Nanobody design against a polyhydroxyalkanoic acid system protein

The target was the polyhydroxyalkanoic acid system protein of a Halobacteriovoraceae bacterium.

Target sequence: MDKTIQYDKTANKDEAYEAVKKAITPETIAKFKVSADLDYRDGDKKILAKGKGFELKIDFMEDQLGIDLSLSFMLKPFKPKIIEGLEKQLVRIV

Starting nanobody, numbered sequentially along the chain: DVQLVESGGGLVQPGGSLRLSCAASESIANIFLLAWYRQGPGEQRELVAVISSGGKTTYADSVKGRFTISRDNAKNMVYLLMSNLRPEDTAVYYCNRVFGGPWGQGTQVTVSS

All structures and binding effects described here were predicted by computer rather than measured.

Trial 1. Swapping in F32Y left the nanobody an equally good binder, as predicted against the starting design. In CDR1, both the phenylalanine and the tyrosine lay against the target's helical residues F78, K81 and I82, and the added hydroxyl found no steady partner. A salt bridge appeared between the binder's D1 and target K33, with no evident benefit. The starting design remained the baseline.

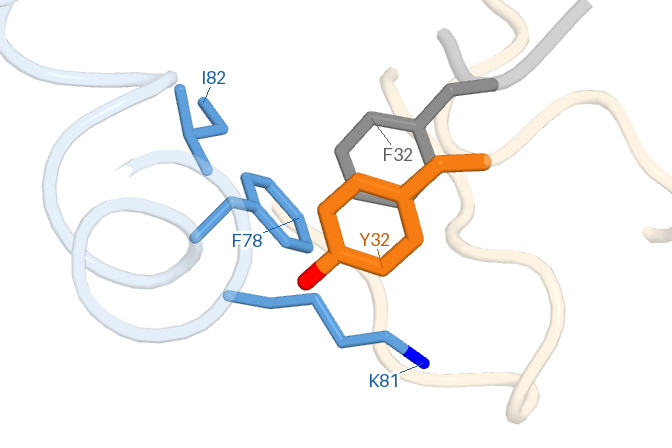
F32Y beside target F78, K81 and I82, with the old side chain in gray, the new one in orange and the target's residues in blue. Throughout, dashed lines are the polar contacts of just the one model drawn; the discussion ignores those that don't recur across predictions.

Trial 2. My read on F32Y together with G101T was a probable gain in predicted affinity. The CDR3 glycine had made no lasting contact, whereas the threonine rested on target S35 and hydrogen-bonded to the backbone of target K33. Y32 kept target F78 and K81 but slipped off I82, and the D1 salt bridge appeared again. Since F32Y alone had been neutral, the gain most likely came from T101 engaging this target loop. Both mutations entered the baseline.

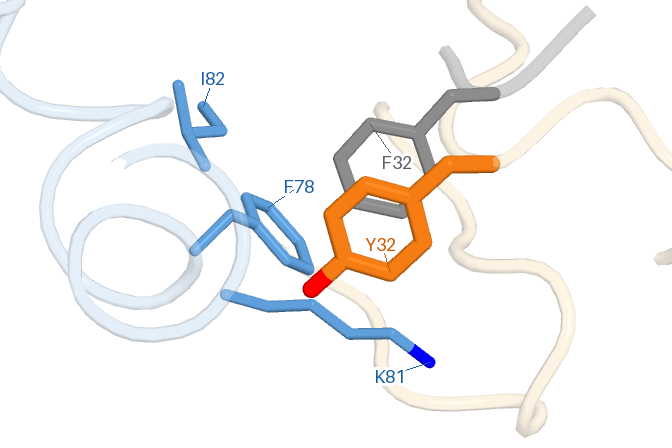
F32Y with target F78, K81 and I82.

Trial 3. Predicted binding after Y32M and G100K was tentatively reduced. The methionine reached target K81 and I82 but gave up F78. In CDR3, where G100 had only grazed target K33, the lysine lay along K33 and V34 and hydrogen-bonded to the backbone of the target's F32. The binder's L33 and F99 picked up target I82, while its R97 lost a hydrogen bond to the target K33 backbone. Losing the aromatic ring or placing a lysine beside a lysine could each have been costly, but the trial could not separate them. Neither mutation was kept.

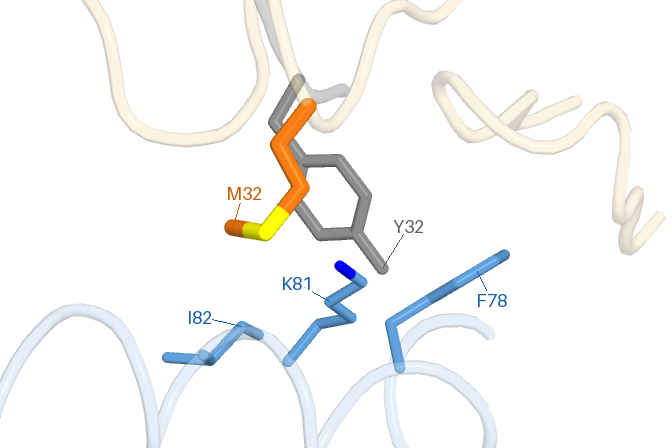
Y32M with target F78, K81 and I82.

Trial 4. Y32H made the nanobody a much weaker binder in the model. Tyrosine had covered target F78 and K81, and histidine held on to K81 alone. Its smaller, more polar ring was probably a poor match for this largely hydrophobic helical surface, although the lost contact hardly explained so large a drop. Y32 stayed.

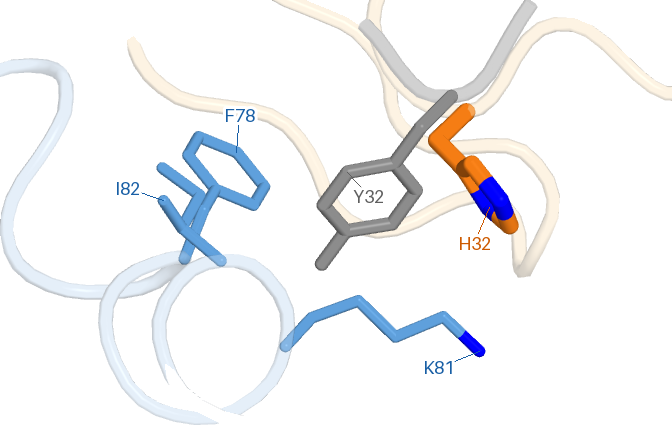
Y32H with target F78, K81 and I82.

Trial 5. I read K56Y as probably making no real difference to computed affinity. The CDR2 lysine had lain against target F78 and donated a hydrogen bond to the backbone of P77. Tyrosine gave up that bond and rested on both residues. Either the exchange was even or the position contributed little, and the baseline kept its lysine.

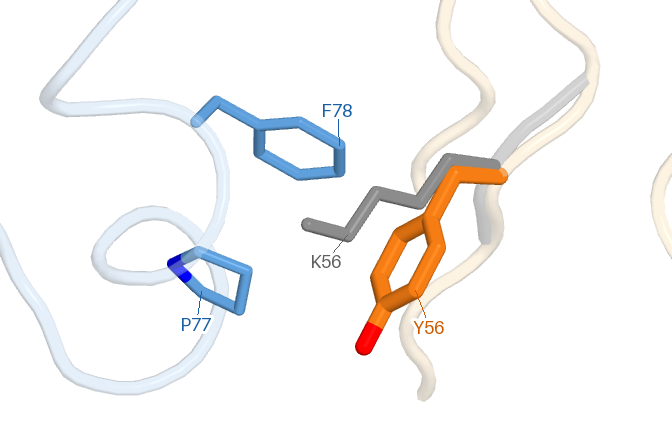
K56Y with target P77 and F78.

Trial 6. With R97Y, modelled binding tentatively improved. The CDR3 arginine had hydrogen-bonded to the backbone of the target's F32 and K33. Tyrosine instead leaned on K33 and made a backbone hydrogen bond to target K52. The surrounding contacts shifted too: the binder's I31 met target K33, and F99 gained target V34 and a main-chain hydrogen bond with S35. Meanwhile, D1 and T101 lost their bonds to K33. A neutral ring plausibly suited these lysine-bearing loops better than another positive charge, and R97Y joined the baseline.

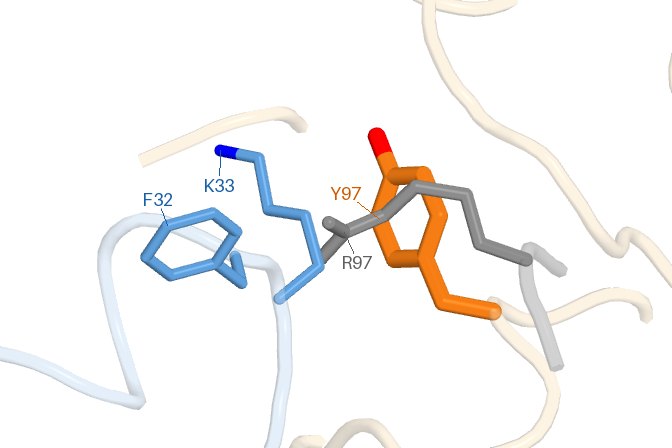
R97Y with the target's F32 and K33.

Trial 7. Introducing Y32F and G100A gave a weaker predicted binder. Phenylalanine touched the same target residues as tyrosine did in this baseline, F78, K81 and I82. G100 had used its backbone to hydrogen-bond with target K33 and K52, but alanine merely brushed K33. The binder's I31 also came away from K33, and its Y97 and W103 from K52. Given the neutral exchange at position 32 in trial 1, I suspected the alanine, though it was not tested alone. The baseline was unchanged.

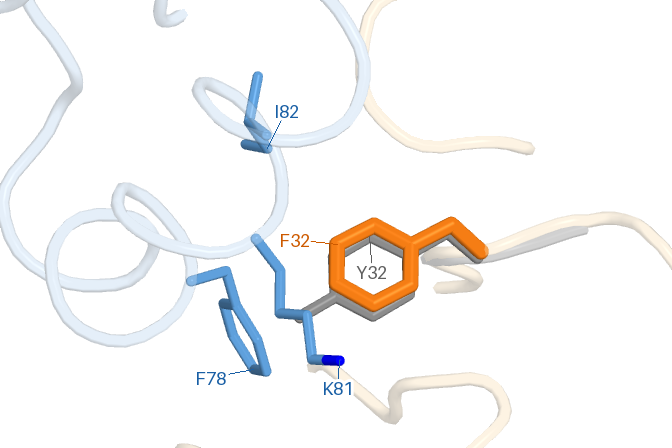
Y32F with target F78, K81 and I82.

Trial 8. My reading of G100Y was a likely gain in computed affinity. Tyrosine kept the backbone hydrogen bond to target K52 and traded the one to K33 for side-chain packing against K33 and V34. The binder's T101 gained a backbone hydrogen bond to target S35, while I31 left K33. Position 100 evidently did not require glycine, and a broad ring could probably cover the valine and the aliphatic stem of the lysine as a methyl group could not. G100Y was carried into the baseline.

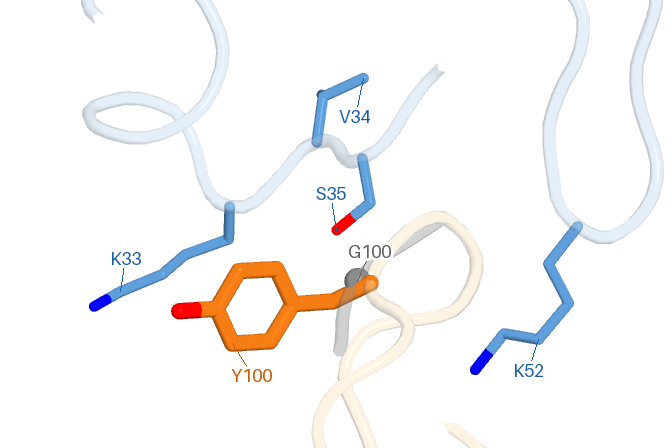
G100Y with target K33, V34, S35 and K52.

Trial 9. After Y59F, predicted binding appeared unchanged. This CDR2 residue only skimmed target M74, with or without its hydroxyl, so there was presumably little to gain or lose at the rim of the interface. The baseline retained Y59.

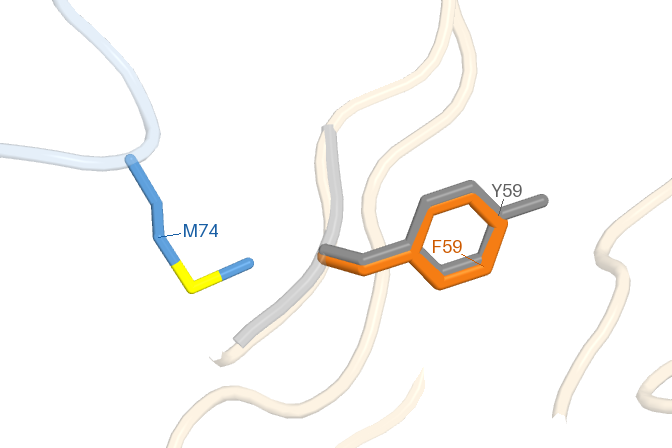
Y59F with target M74.

Trial 10. Swapping in L33S left the nanobody a weaker binder by prediction. The CDR1 leucine had been one of several side chains gathered around target F78, and serine made no steady contact with the target at all. A short, polar side chain probably left part of that phenyl ring uncovered. L33 was retained.

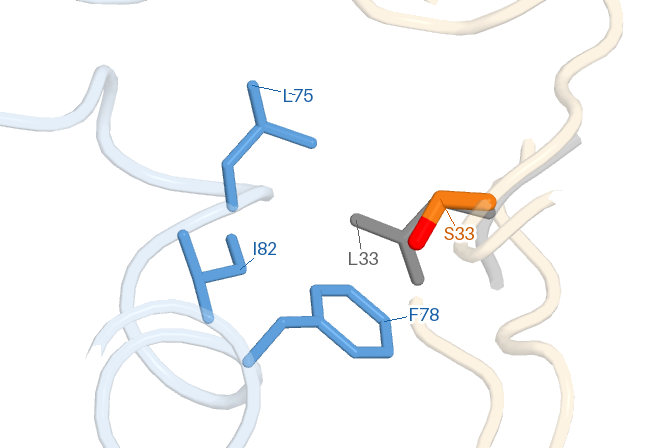
L33S with target L75, F78 and I82.

Trial 11. I took V98L combined with Y100N to be a probable large loss in modelled affinity. At position 98 of CDR3, leucine sat on target L75 just as valine had. Asparagine at 100 preserved the contact with target K33 and the backbone hydrogen bond to K52, and added a hydrogen bond to S35, but it lost V34. The missing ring may have mattered, or the larger leucine may have crowded its site. With both changed at once I could not assign the loss, and both were discarded.

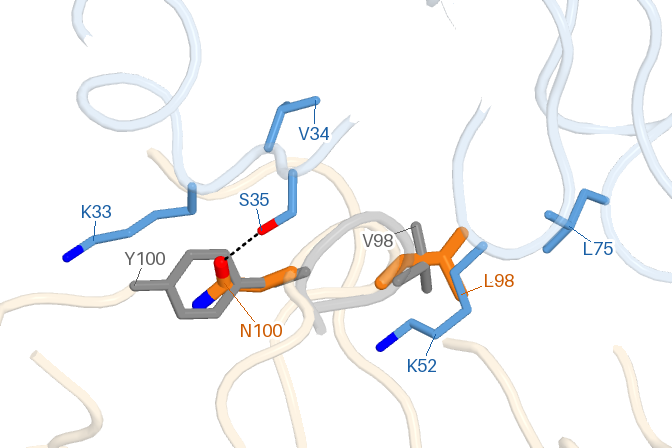
Y100N and V98L with target K33, V34, S35, K52 and L75.

Trial 12. Computed binding after F99P was tentatively lower. F99 had reached from CDR3 into a hydrophobic cluster formed by the target's V34, strand residues F54 and L71, and helical residues L75 and I82. Proline kept V34, F54 and the main-chain hydrogen bond with S35, but no longer reached L71, L75 or I82. The binder's Y100 and W103 also lost target K52. Proline was probably too short to fill the site and may have constrained the loop, so F99 stayed.

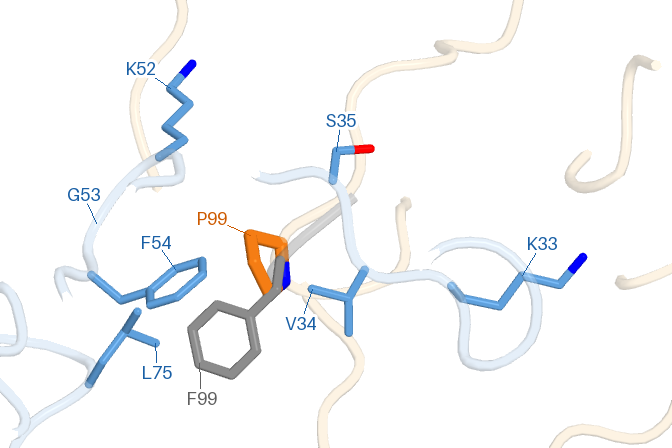
F99P with target K33, V34, S35, K52, G53, F54 and L75.

Trial 13. Y32A produced a weaker binder in the prediction. Removing the ring gave up target F78 and I82 and left only a glancing contact with K81. A new hydrogen bond from the binder's S53 to target K81 did not make up for it. This supported a packing role for the ring, although the contacts did not show why histidine had suffered a larger drop. The baseline kept Y32.

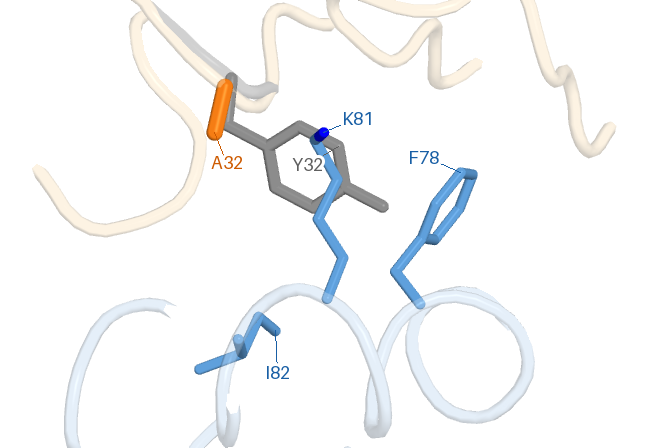
Y32A with target F78, K81 and I82.

Trial 14. My read on F99Y was that predicted affinity probably fell sharply. Tyrosine retained target F54, L71, L75 and the main-chain bond with S35, but lost V34 and I82 and touched G53 instead. As with proline, the binder's Y100 and W103 let go of target K52. I inferred that the hydroxyl had no partner in this nonpolar cluster and pushed the ring out of register, which seemed costlier than underfilling the site. The mutation was dropped.

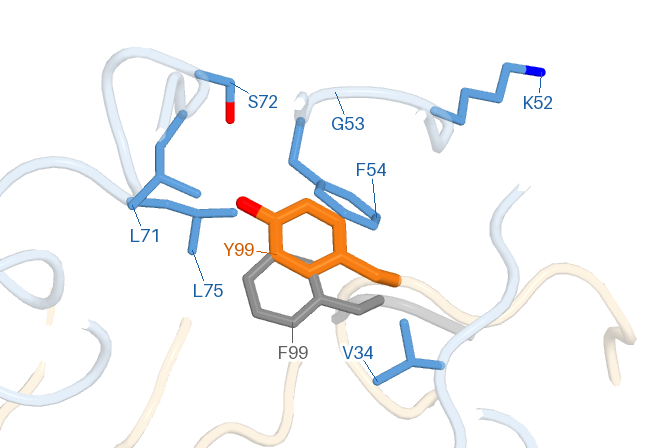
F99Y with target V34, K52, G53, F54, L71, S72 and L75.

Trial 15. Modelled binding after K56D was, tentatively, unchanged. Aspartate lost the lysine's hydrogen bond to the target P77 backbone and made only marginal contact with F78. That even a charge reversal passed without consequence suggested that the lysine's contacts were worth little. The baseline stayed as it was.

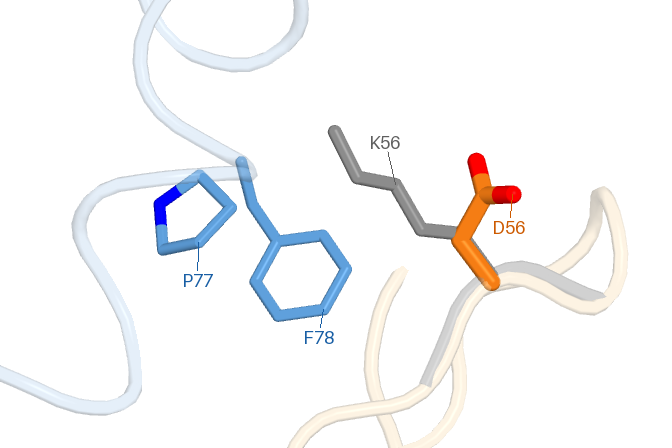
K56D with target P77 and F78.

Trial 16. Swapping in S52L weakened the predicted binding. Serine and leucine both touched target F78 from CDR2. With leucine present, however, the binder's Y32 lost target F78 and I82, while L33 gained I82. The extra bulk probably displaced a useful neighbor from the crowded surface around F78. S52 was kept.

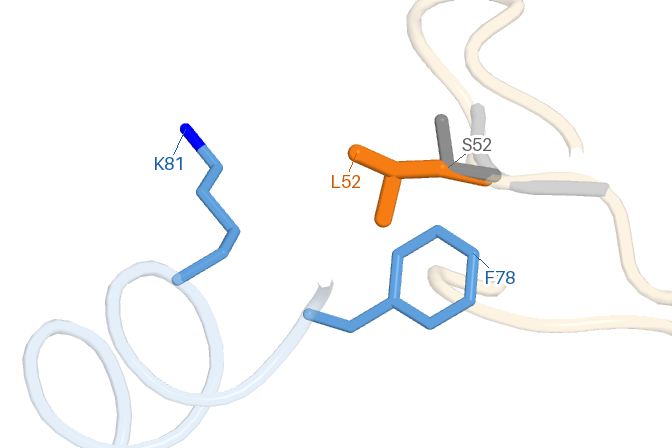
S52L with target F78 and K81.

Trial 17. I read K56H as probably no real change in computed affinity. Like aspartate, histidine lacked the hydrogen bond to the target P77 backbone and scarcely reached F78. With tyrosine also tolerated, position 56 looked largely indifferent to side-chain chemistry, and the lysine remained.

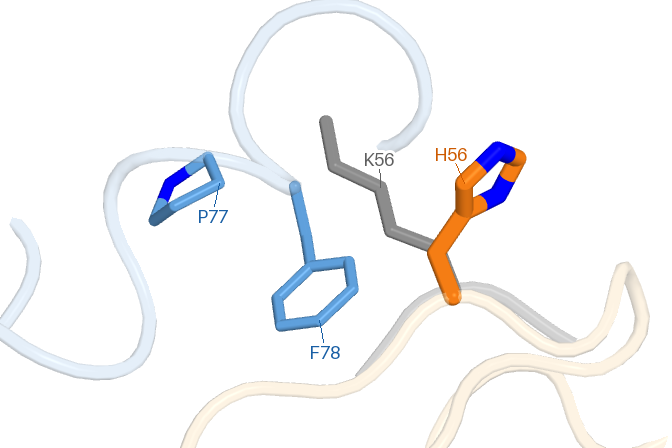
K56H with target P77 and F78.

The best design overall was the baseline established in trial 8, carrying F32Y, R97Y, Y100 in place of G100, and G101T. It was predicted to bind far better than the starting nanobody, and its interface was modelled with confidence.

Final sequence: DVQLVESGGGLVQPGGSLRLSCAASESIANIYLLAWYRQGPGEQRELVAVISSGGKTTYADSVKGRFTISRDNAKNMVYLLMSNLRPEDTAVYYCNYVFYTPWGQGTQVTVSS

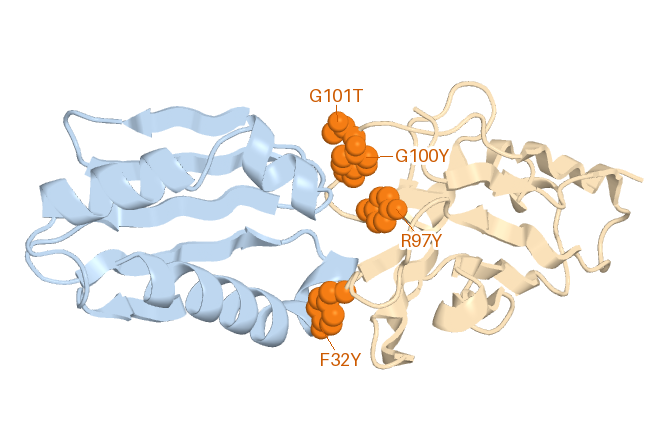
The final complex, with the target in pale blue, the binder in pale orange and the side chains that differ from the start as orange spheres.

The predictions favored a binder that covered the target's hydrophobic helical face and held the neighboring loops with CDR3. Binder position 99 called for phenylalanine in the cluster of target V34, F54, L71, L75 and I82. Around target F78, the preferred arrangement was tyrosine or phenylalanine at binder position 32, leucine at 33 and a small residue such as serine at 52. The binder's L47, V50, T58 and V98 completed the contacts along target M74 to F78, and its E26 paired with target K33, though none of these was varied alone.

The predicted gains came at the target loops bearing K33, V34, S35 and K52, where tyrosines at binder positions 97 and 100 and a threonine at 101 combined packing with hydrogen bonds. Positions 56 and 59 tolerated every substitution tried but offered no improvement. The models argued most strongly against tyrosine at 99, histidine at 32 and the V98L and Y100N pair, and also against shrinking the side chains at 32, 33 or 99 or adding bulk at 52.